# An antibody Fv against a SPOR domain-containing protein from Comamonas aquatica

A lysine preceded by a run of serines marks one side of this target's binding site, which continues across several strands to a pair of arginines. All structures and binding effects described here come from computation, and none has been measured.

Target: MPGKFYLNAGVYAQAANVDKAVQQLQGAKLNALRQAVSSSKGDLTRLRIGPFDTRQQAEQAAAKAKQLRIDASVFQHPRG

Starting design: VH: EVQLVQSGAEVKKPGESLRISCKGSGYTFTDYWVEWVRQMPGKGLEWMGDIDPSKSKTNYSPSFQGHVTISADKSISTAYLQWSSLKASDTAMYYCARGTVNGLGAIEYWGQGTLVTVSS VL: DIVMTQTPLSLPVTPGEPASISCKSSQSLLSEYGDDNELTWYLQKPGQSPQLLIYWVSMRASGVPDRFSGSGSGTDFTLKISRVEAEDVGVYYCQNDNIDSPTFGQGTKLEIK

Computed backbone of the complex, before any changes:
């Protein structure tokens, strides 16, 4: 959603790894978003978390994800 | 304790073949790509290519396509970089490294390097 | 391929002073979604293998001191060291870590003057 904040949680090559990460995030009440990525290395999955209304909310969620050993970086969806 | 241990330094003559190795330990080898990076003496880092050991799927930089072969033997957690006919310009340090499938788009772990010297 | 251009190539610094390294890509690294997660910095200390320093533009790798910071978006990225220490000597590389065709900058040699 334009103008909202999200977390980038990386790109996964193995479906089992993305499924595990999504399950952990859902257990922590974090909304996980998948995006299919086609590449020369095959089909991959980009994982994001959000949306959030403020950068501060996204940063708090990133700290929560890190407790699950899921690194995440805050960004803002461009107003488009 | 993720480790990538490479085979020892090599001194070769032009025209000879060579295969160097990279053994991964401390992780599930087939869950990660293995990257190969060249560093010519006194120069920067150059990505050569990589392999997904689970599917034996390789990708090559256009600069290295057809000049080297990347392969893996997942039964012994080992990746290989191979030349069929070495040139003096292949003199360099060669690193293997582990890519990421789990939240990092970067190369996290690097082998110690294998110095290949090709001279008459 | 995306060309990564670093400036300066040589960076002599007095200990305790800040340092800044620029990395510019030939194409935008920004996704349609607006994230910018394909820019990485490495440090290669003398005689050592490269080590991961910063990933996803601004995320410090484990064990990297907070005097290192990364910033930027699109085509323009910067690595900053707030106070250079003797242990920071080495060559810094930026990388477009695009899954299909990652490319490195040419390197910036940081040295004590």
């Amino acid at each position: 959603m334009p103008g909202k904040f999200y977390l980038n949680a990386g790109v996964y090559a193995q479906a089992a790894n993305v499924d595990k990460a999504v399950q952990q995030l859902q257990g922590a009440k974090l909304n996980a978003l998948r995006q299919a990525v086609s590449s020369s290395k095959g089909d991959l999955t980009r994982l994001r978390i959000g949306p959030f209304d403020t950068r501060q909310q996204a940063e708090q969620a990133a700290a929560k994800a890190k407790q699950l050993r899921i690194d995440a970086s805050v960004f803002q969806h461009p107003r488009g | 304790e993720v480790q990538l241990v490479q085979s020892g330094a090599e001194v070769k003559k032009p025209g000879e073949s060579l295969r160097i190795s990279c053994k991964g330990s401390g992780y599930t080898f087939t869950d990660y790509w293995v990257e190969w990076v060249r560093q010519m003496p006194g120069k920067g880092l150059e990505w050569m290519g990589d392999i997904d050991p689970s599917k034996s799927k390789t990708n090559y930089s256009p600069s290295f396509q057809g000049h080297v072969t990347i392969s893996a033997d997942k039964s012994i957690s080992t990746a290989y970089l191979q030349w069929s006919s070495l040139k003096a310009s292949d003199t360099a340090m060669y690193y293997c490294a582990r890519g990421t499938v789990n939240g990092l788009g970067a190369i996290e772990y690097w082998g110690q390097g294998t110095l290949v010297t090709v001279s008459s | 391929d995306i060309v990564m251009t670093q400036t300066p190539l040589s960076l002599p610094v007095t200990p305790g002073e800040p340092a800044s390294i620029s990395c510019k890509s030939s194409q935008s690294l920004l996704s349609e979604y607006g994230d910018d997660n394909e820019l990485t910095w490495y440090l290669q200390k003398p005689g050592q293998s490269p080590q991961l320093l910063i990933y996803w533009v601004s995320m410090r790798a484990s064990g990297v001191p907070d005097r290192f910071s990364g910033s930027g978006s699109g085509t323009d990225f910067t690595l900053k060291i707030s106070r250079v220490e003797a242990e920071d000597v080495g060559v810094y590389y930026c990388q477009n870590d695009n899954i299909d065709s990652p490319t490195f900058g040419q390197g910036t040699k940081l040295e004590i003057k």

Binder residues are prefixed HC (heavy chain) or LC (light chain), and unprefixed residues belong to the target. Numbering runs sequentially along each chain, without an antibody numbering scheme. Each variant is built on, and compared with, the best design so far, called the incumbent.

At the start, the lysine, K41, forms a salt bridge with HC D50, while S40 hydrogen-bonds to both antibody chains. Across the site, R48 pairs with LC D35.

## The central strand and its flanks

HC N102R + LC W56Y is predicted to bind about as well as the starting design. The arginine keeps the asparagine's contact with Y12 and adds a backbone hydrogen bond to V11. The tyrosine only grazes N8, where tryptophan covered A9, G10, D71 and A72, and the LC D35 salt bridge disappears. Gains and losses may cancel, and the incumbent stays.

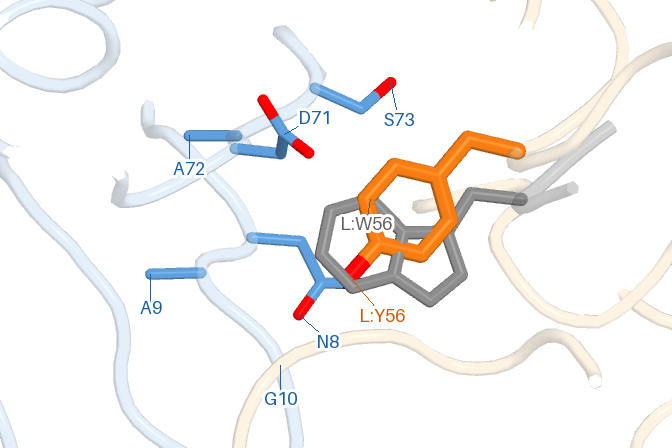
LC W56Y near target N8, A9, G10, D71, A72 and S73, with the old side chain gray, the new one orange and target residues blue. The close-ups each come from a single predicted structure, whose polar contacts are dashed; a bond that most other predictions lack is treated as absent in the text.

LC G34A is expected to reduce affinity. The glycine lightly brushes F75, Q76 and P78, and with alanine the complex cannot be placed reliably. This CDR-L1 loop may benefit from glycine's backbone freedom, though the contacts do not establish that.

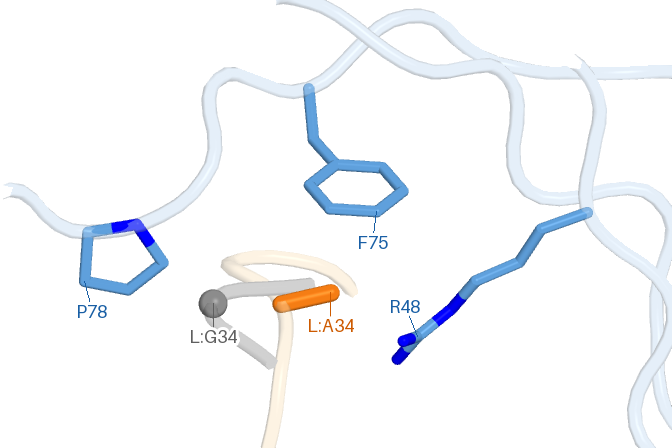
LC G34A with target R48, F75 and P78.

With LC I99H, predicted affinity is essentially unchanged. Isoleucine lies against V11, K41 and L44 and makes a backbone hydrogen bond to K41, whereas the more polar histidine only skims S39, S40 and K41. HC W33 also loses L44. These losses leave the even outcome unexplained, and isoleucine is retained.

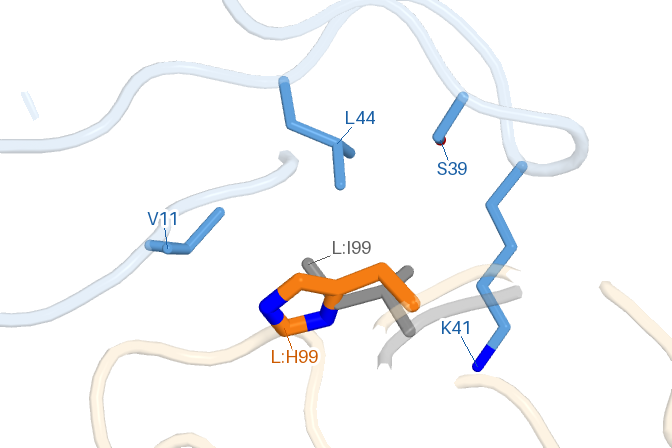
LC I99H with target V11, S39, K41 and L44.

## Around K41, R48 and D71

HC W33V + HC G103M is likewise expected to leave affinity about where it was. Valine gives up the tryptophan's packing against A13, K41 and L44, and methionine, like the glycine before it, makes only marginal contact. HC V101 gains contacts with Y12 and N17, which may compensate. Neither replacement is kept.

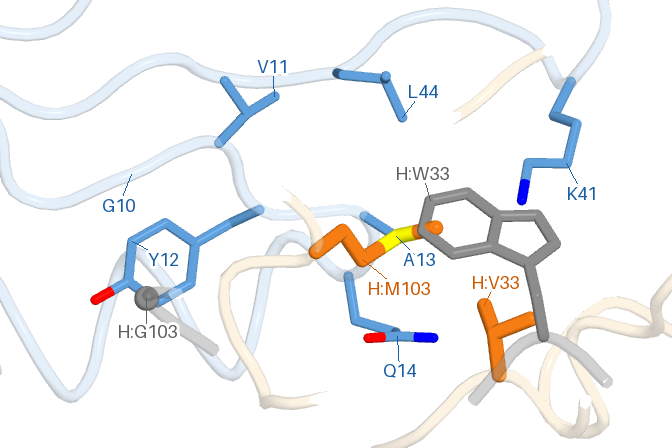
HC W33V + HC G103M with target G10, V11, Y12, A13, Q14, K41 and L44.

HC D50N + LC Y33K is predicted to bind far worse, and no dependable arrangement of the complex emerges. Asparagine removes the charge that paired with K41, while lysine puts a positive charge where an aromatic ring rested on R48. Either is a plausible cause, and the variant does not separate them.

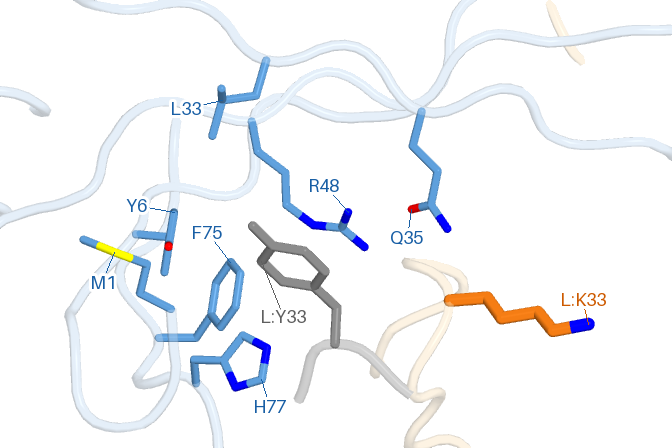
LC Y33K, laid onto the earlier design's pose, with target M1, Y6, L33, Q35, R48, F75 and H77.

For HC G103M + LC G34R, the prediction is little change in binding. The pose shifts, with the arginine reaching N8 and the methionine making no lasting contact. CDR-H3 gains contacts with A9, Y12 and N17, while other binder residues lose L44, R48 and S39. The incumbent stands, but LC position 34 can evidently hold a large residue in a rearranged complex.

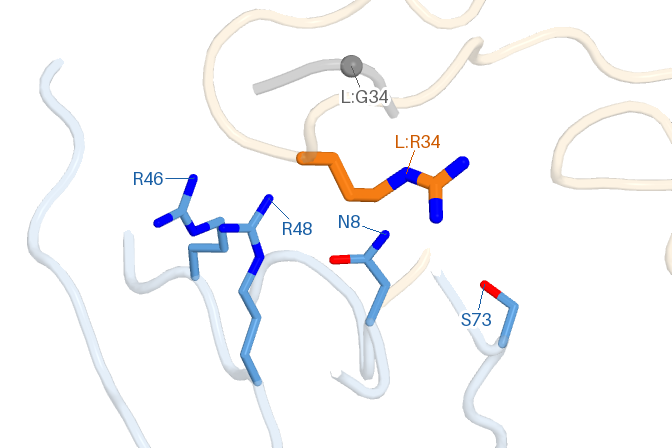
LC G34R, with the old binder laid onto the new pose, near target N8, R46, R48 and S73.

A large reduction in affinity is expected from LC Y55V + LC D100R, whose binding mode is uncertain. Valine cannot make the tyrosine's hydrogen bond to D71. Arginine displaces an aspartate that hydrogen-bonded to both the backbone and side chain of S40, and it brings a positive charge near K41, where repulsion is plausible.

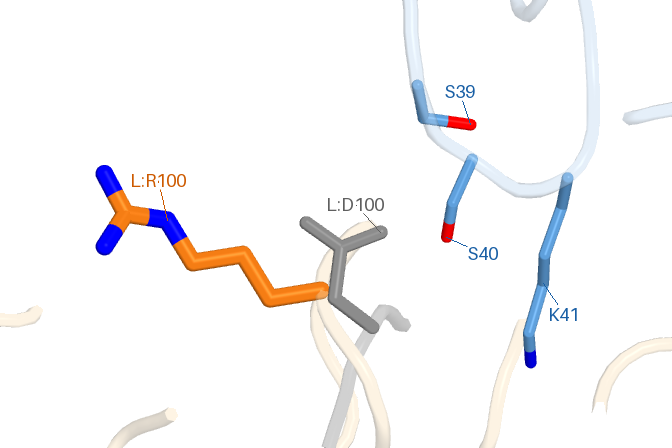
LC D100R with target S39, S40 and K41.

HC K57G + LC D35L is predicted to bind much worse, again without a well-defined complex. The lysine donated a hydrogen bond to the S40 backbone, and the aspartate paired with R48 while touching F75. Glycine and leucine can supply neither polar interaction, so both sides of the site may suffer.

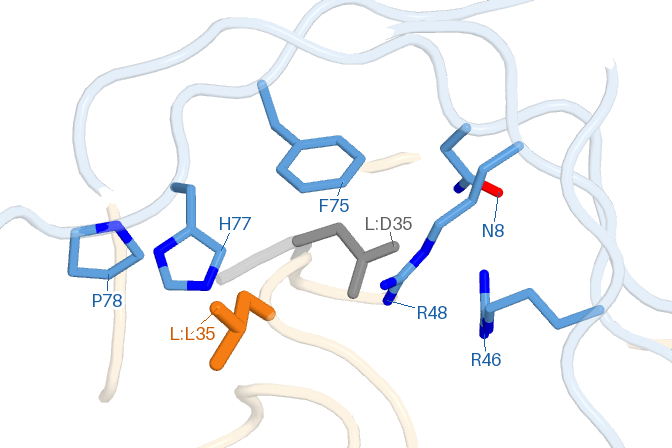
LC D35L with target N8, R46, R48, F75, H77 and P78.

HC G103N + LC Y55S has no clear effect on predicted affinity and is not adopted. The asparagine only brushes V11. Serine loses the tyrosine's hydrogen bond to D71, which LC M59 now contacts. That bond appears dispensable here, suggesting that LC D100R was the more damaging partner of LC Y55V, although valine and serine need not behave alike.

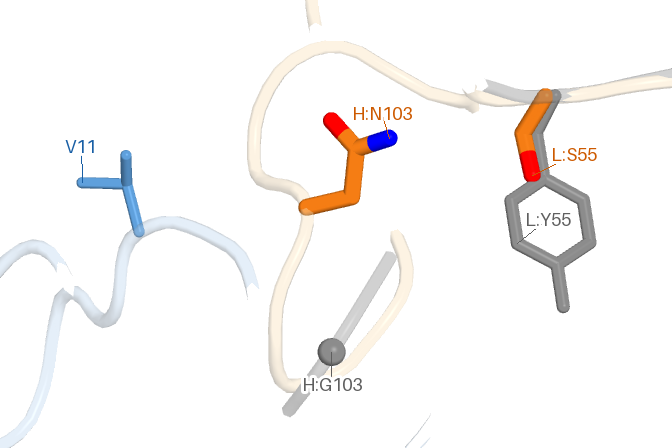
HC G103N + LC Y55S, with the old binder laid onto the new pose, near target V11.

HC W33I + LC D35N is expected to reduce affinity sharply, and its pose is unresolved. Isoleucine removes the broad ring lying against A13, K41 and L44, and asparagine removes the charge facing R48. Because a variant with valine at HC position 33 was tolerated, suspicion falls more on the lost charge.

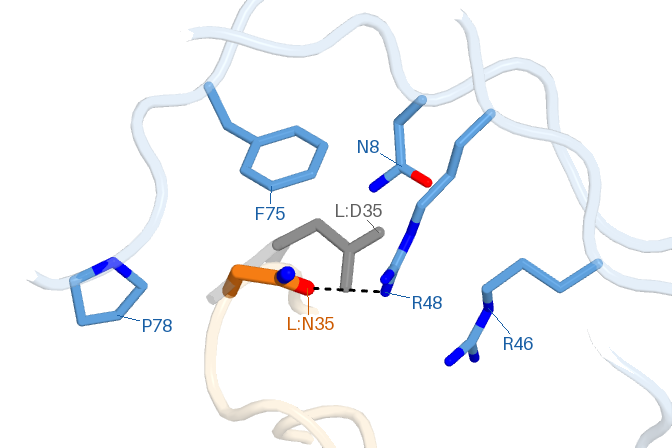
LC D35N with target N8, R46, R48, F75 and P78.

## CDR-H3 between A13 and D71

HC L104P is predicted to bind better and becomes the incumbent. Leucine had no consistent contact with the target, and proline makes only a light one with D71. Since proline restricts the backbone, the benefit may come from holding CDR-H3 in a suitable shape.

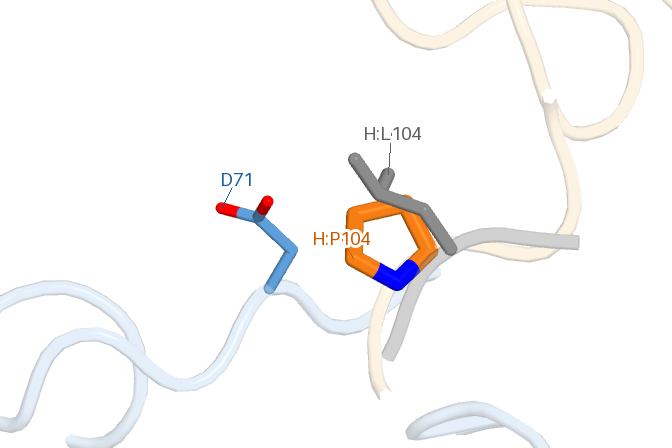
HC L104P with target D71.

Added to that design, HC V101A + HC G105S is expected to enhance affinity, and both replacements are carried forward. Valine leaned on L44, whereas alanine sits against A13 and forms a backbone-to-backbone hydrogen bond with it. Serine grazes V11, where glycine made no regular contact, and HC P104 settles against D71. A smaller side chain may let the backbones approach, but the credit belongs to the pair.

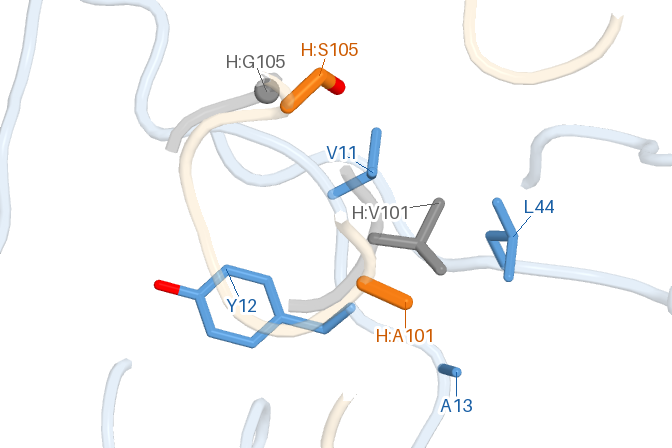
HC V101A + HC G105S with target V11, Y12, A13 and L44.

## CDR-L1 and CDR-H2

LC G34T is predicted to bind far worse than this incumbent. Threonine contacts R46 in place of the glycine's light touch on F75, Q76 and P78. LC D36 gains a hydrogen bond to N8 and HC D50 gains packing with K41, but HC N59 loses S40 and HC D52 loses K41. A local change thus seems to disturb the far side of the interface. Size alone is not the explanation, given the tolerated arginine variant.

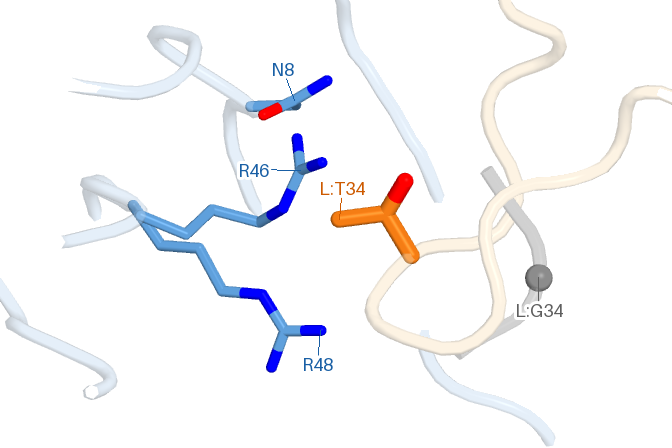
LC G34T, with the old binder laid onto the new pose, near target N8, R46 and R48.

Affinity is expected to fall with HC K57R + LC D35N. Arginine lies against K41, as the lysine does in the incumbent, while asparagine keeps F75 but loses the R48 salt bridge. Packing around K41 increases, but HC A101 loses its packing with A13 and LC D100 with S40. Every variant that neutralizes LC D35 is predicted to bind worse, though none changes it alone.

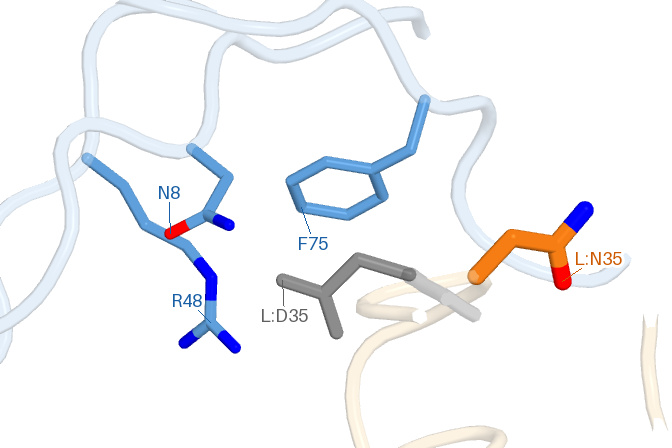
LC D35N with target N8, R48 and F75.

## The CDR3 loops and CDR-H1

HC I107F + LC N98D is predicted to bind better and takes over as the incumbent. Neither position contacts the target consistently, before or after, and a backbone hydrogen bond from HC T30 to Q14 is lost. The contacts do not explain the gain. Altered loop support, or added negative charge facing a basic site, may contribute.

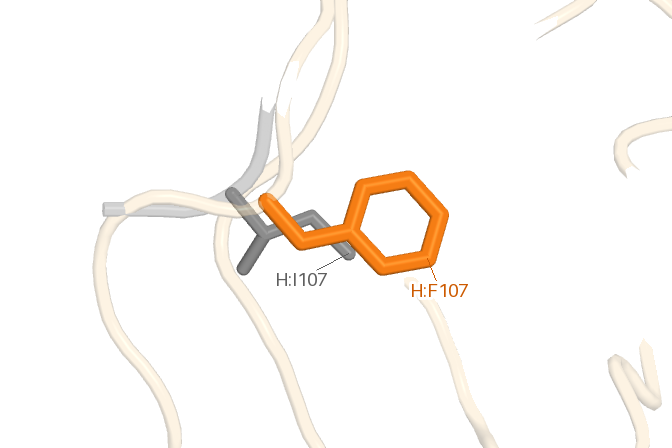
HC I107F, with no target residue close enough to be drawn.

HC D31L + HC N102L is expected to reduce affinity greatly and is discarded. The aspartate's hydrogen bond to N17 gives way to faint contact with Q14 and N17. Leucine at HC position 102 touches Y12 and N17 but loses the backbone hydrogen bond to V11. HC T30 regains its bond to Q14, while HC A101 loses its packing with A13. This edge of the site appears to suit polar partners better than added hydrophobic surface.

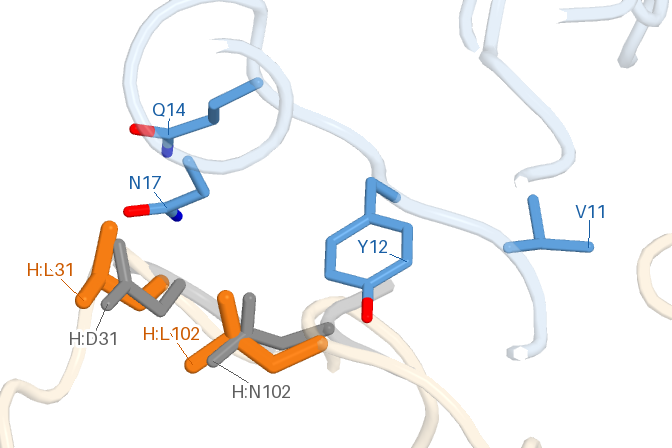
HC D31L + HC N102L with target V11, Y12, Q14 and N17.

## The whole interface

The best design carries HC V101A + HC L104P + HC G105S + HC I107F + LC N98D. It is predicted to bind far better than the start, with a confidently modelled interface.

Final design: VH: EVQLVQSGAEVKKPGESLRISCKGSGYTFTDYWVEWVRQMPGKGLEWMGDIDPSKSKTNYSPSFQGHVTISADKSISTAYLQWSSLKASDTAMYYCARGTANGPSAFEYWGQGTLVTVSS VL: DIVMTQTPLSLPVTPGEPASISCKSSQSLLSEYGDDNELTWYLQKPGQSPQLLIYWVSMRASGVPDRFSGSGSGTDFTLKISRVEAEDVGVYYCQNDDIDSPTFGQGTKLEIK

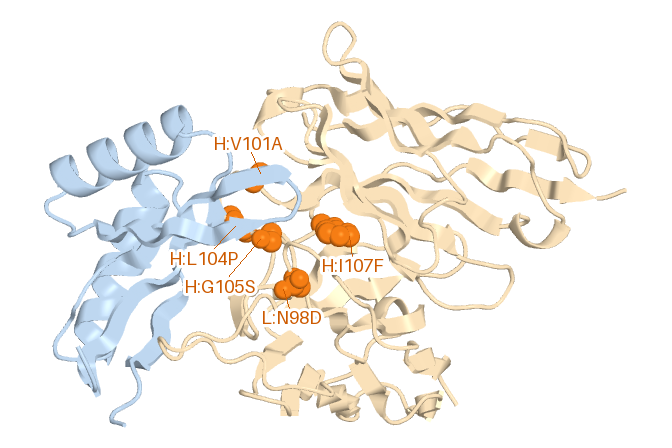
The final complex, with the target pale blue, the binder pale orange and side chains that differ from the start as orange spheres.

The predictions favor acidic partners for the target's basic residues: HC D50 for K41, LC D35 for R48 and, in the final model, LC E38 for R46. They also favor hydrogen-bonding side chains at LC D100 and HC N59 for S40, and at HC D31 for N17. Support for these choices comes from modelled contacts and paired replacements, so individual contributions remain uncertain.

In the center, the favored CDR-H3 hydrogen-bonds backbone to backbone with V11 and A13 through HC A101, HC N102 and HC G103, followed by proline and serine. HC W33, LC W56, LC I99 and LC Y55 add packing or a hydrogen bond, but each can be replaced in some variant with little predicted cost.

The predictions argue against neutralizing those aspartates, placing new positive charges at LC positions 33 and 100, putting leucines at both HC positions 31 and 102, or exchanging LC G34 for alanine or threonine. Overall, they favor keeping the charged and polar contacts on both flanks while CDR-H3 fits closely along V11 to A13.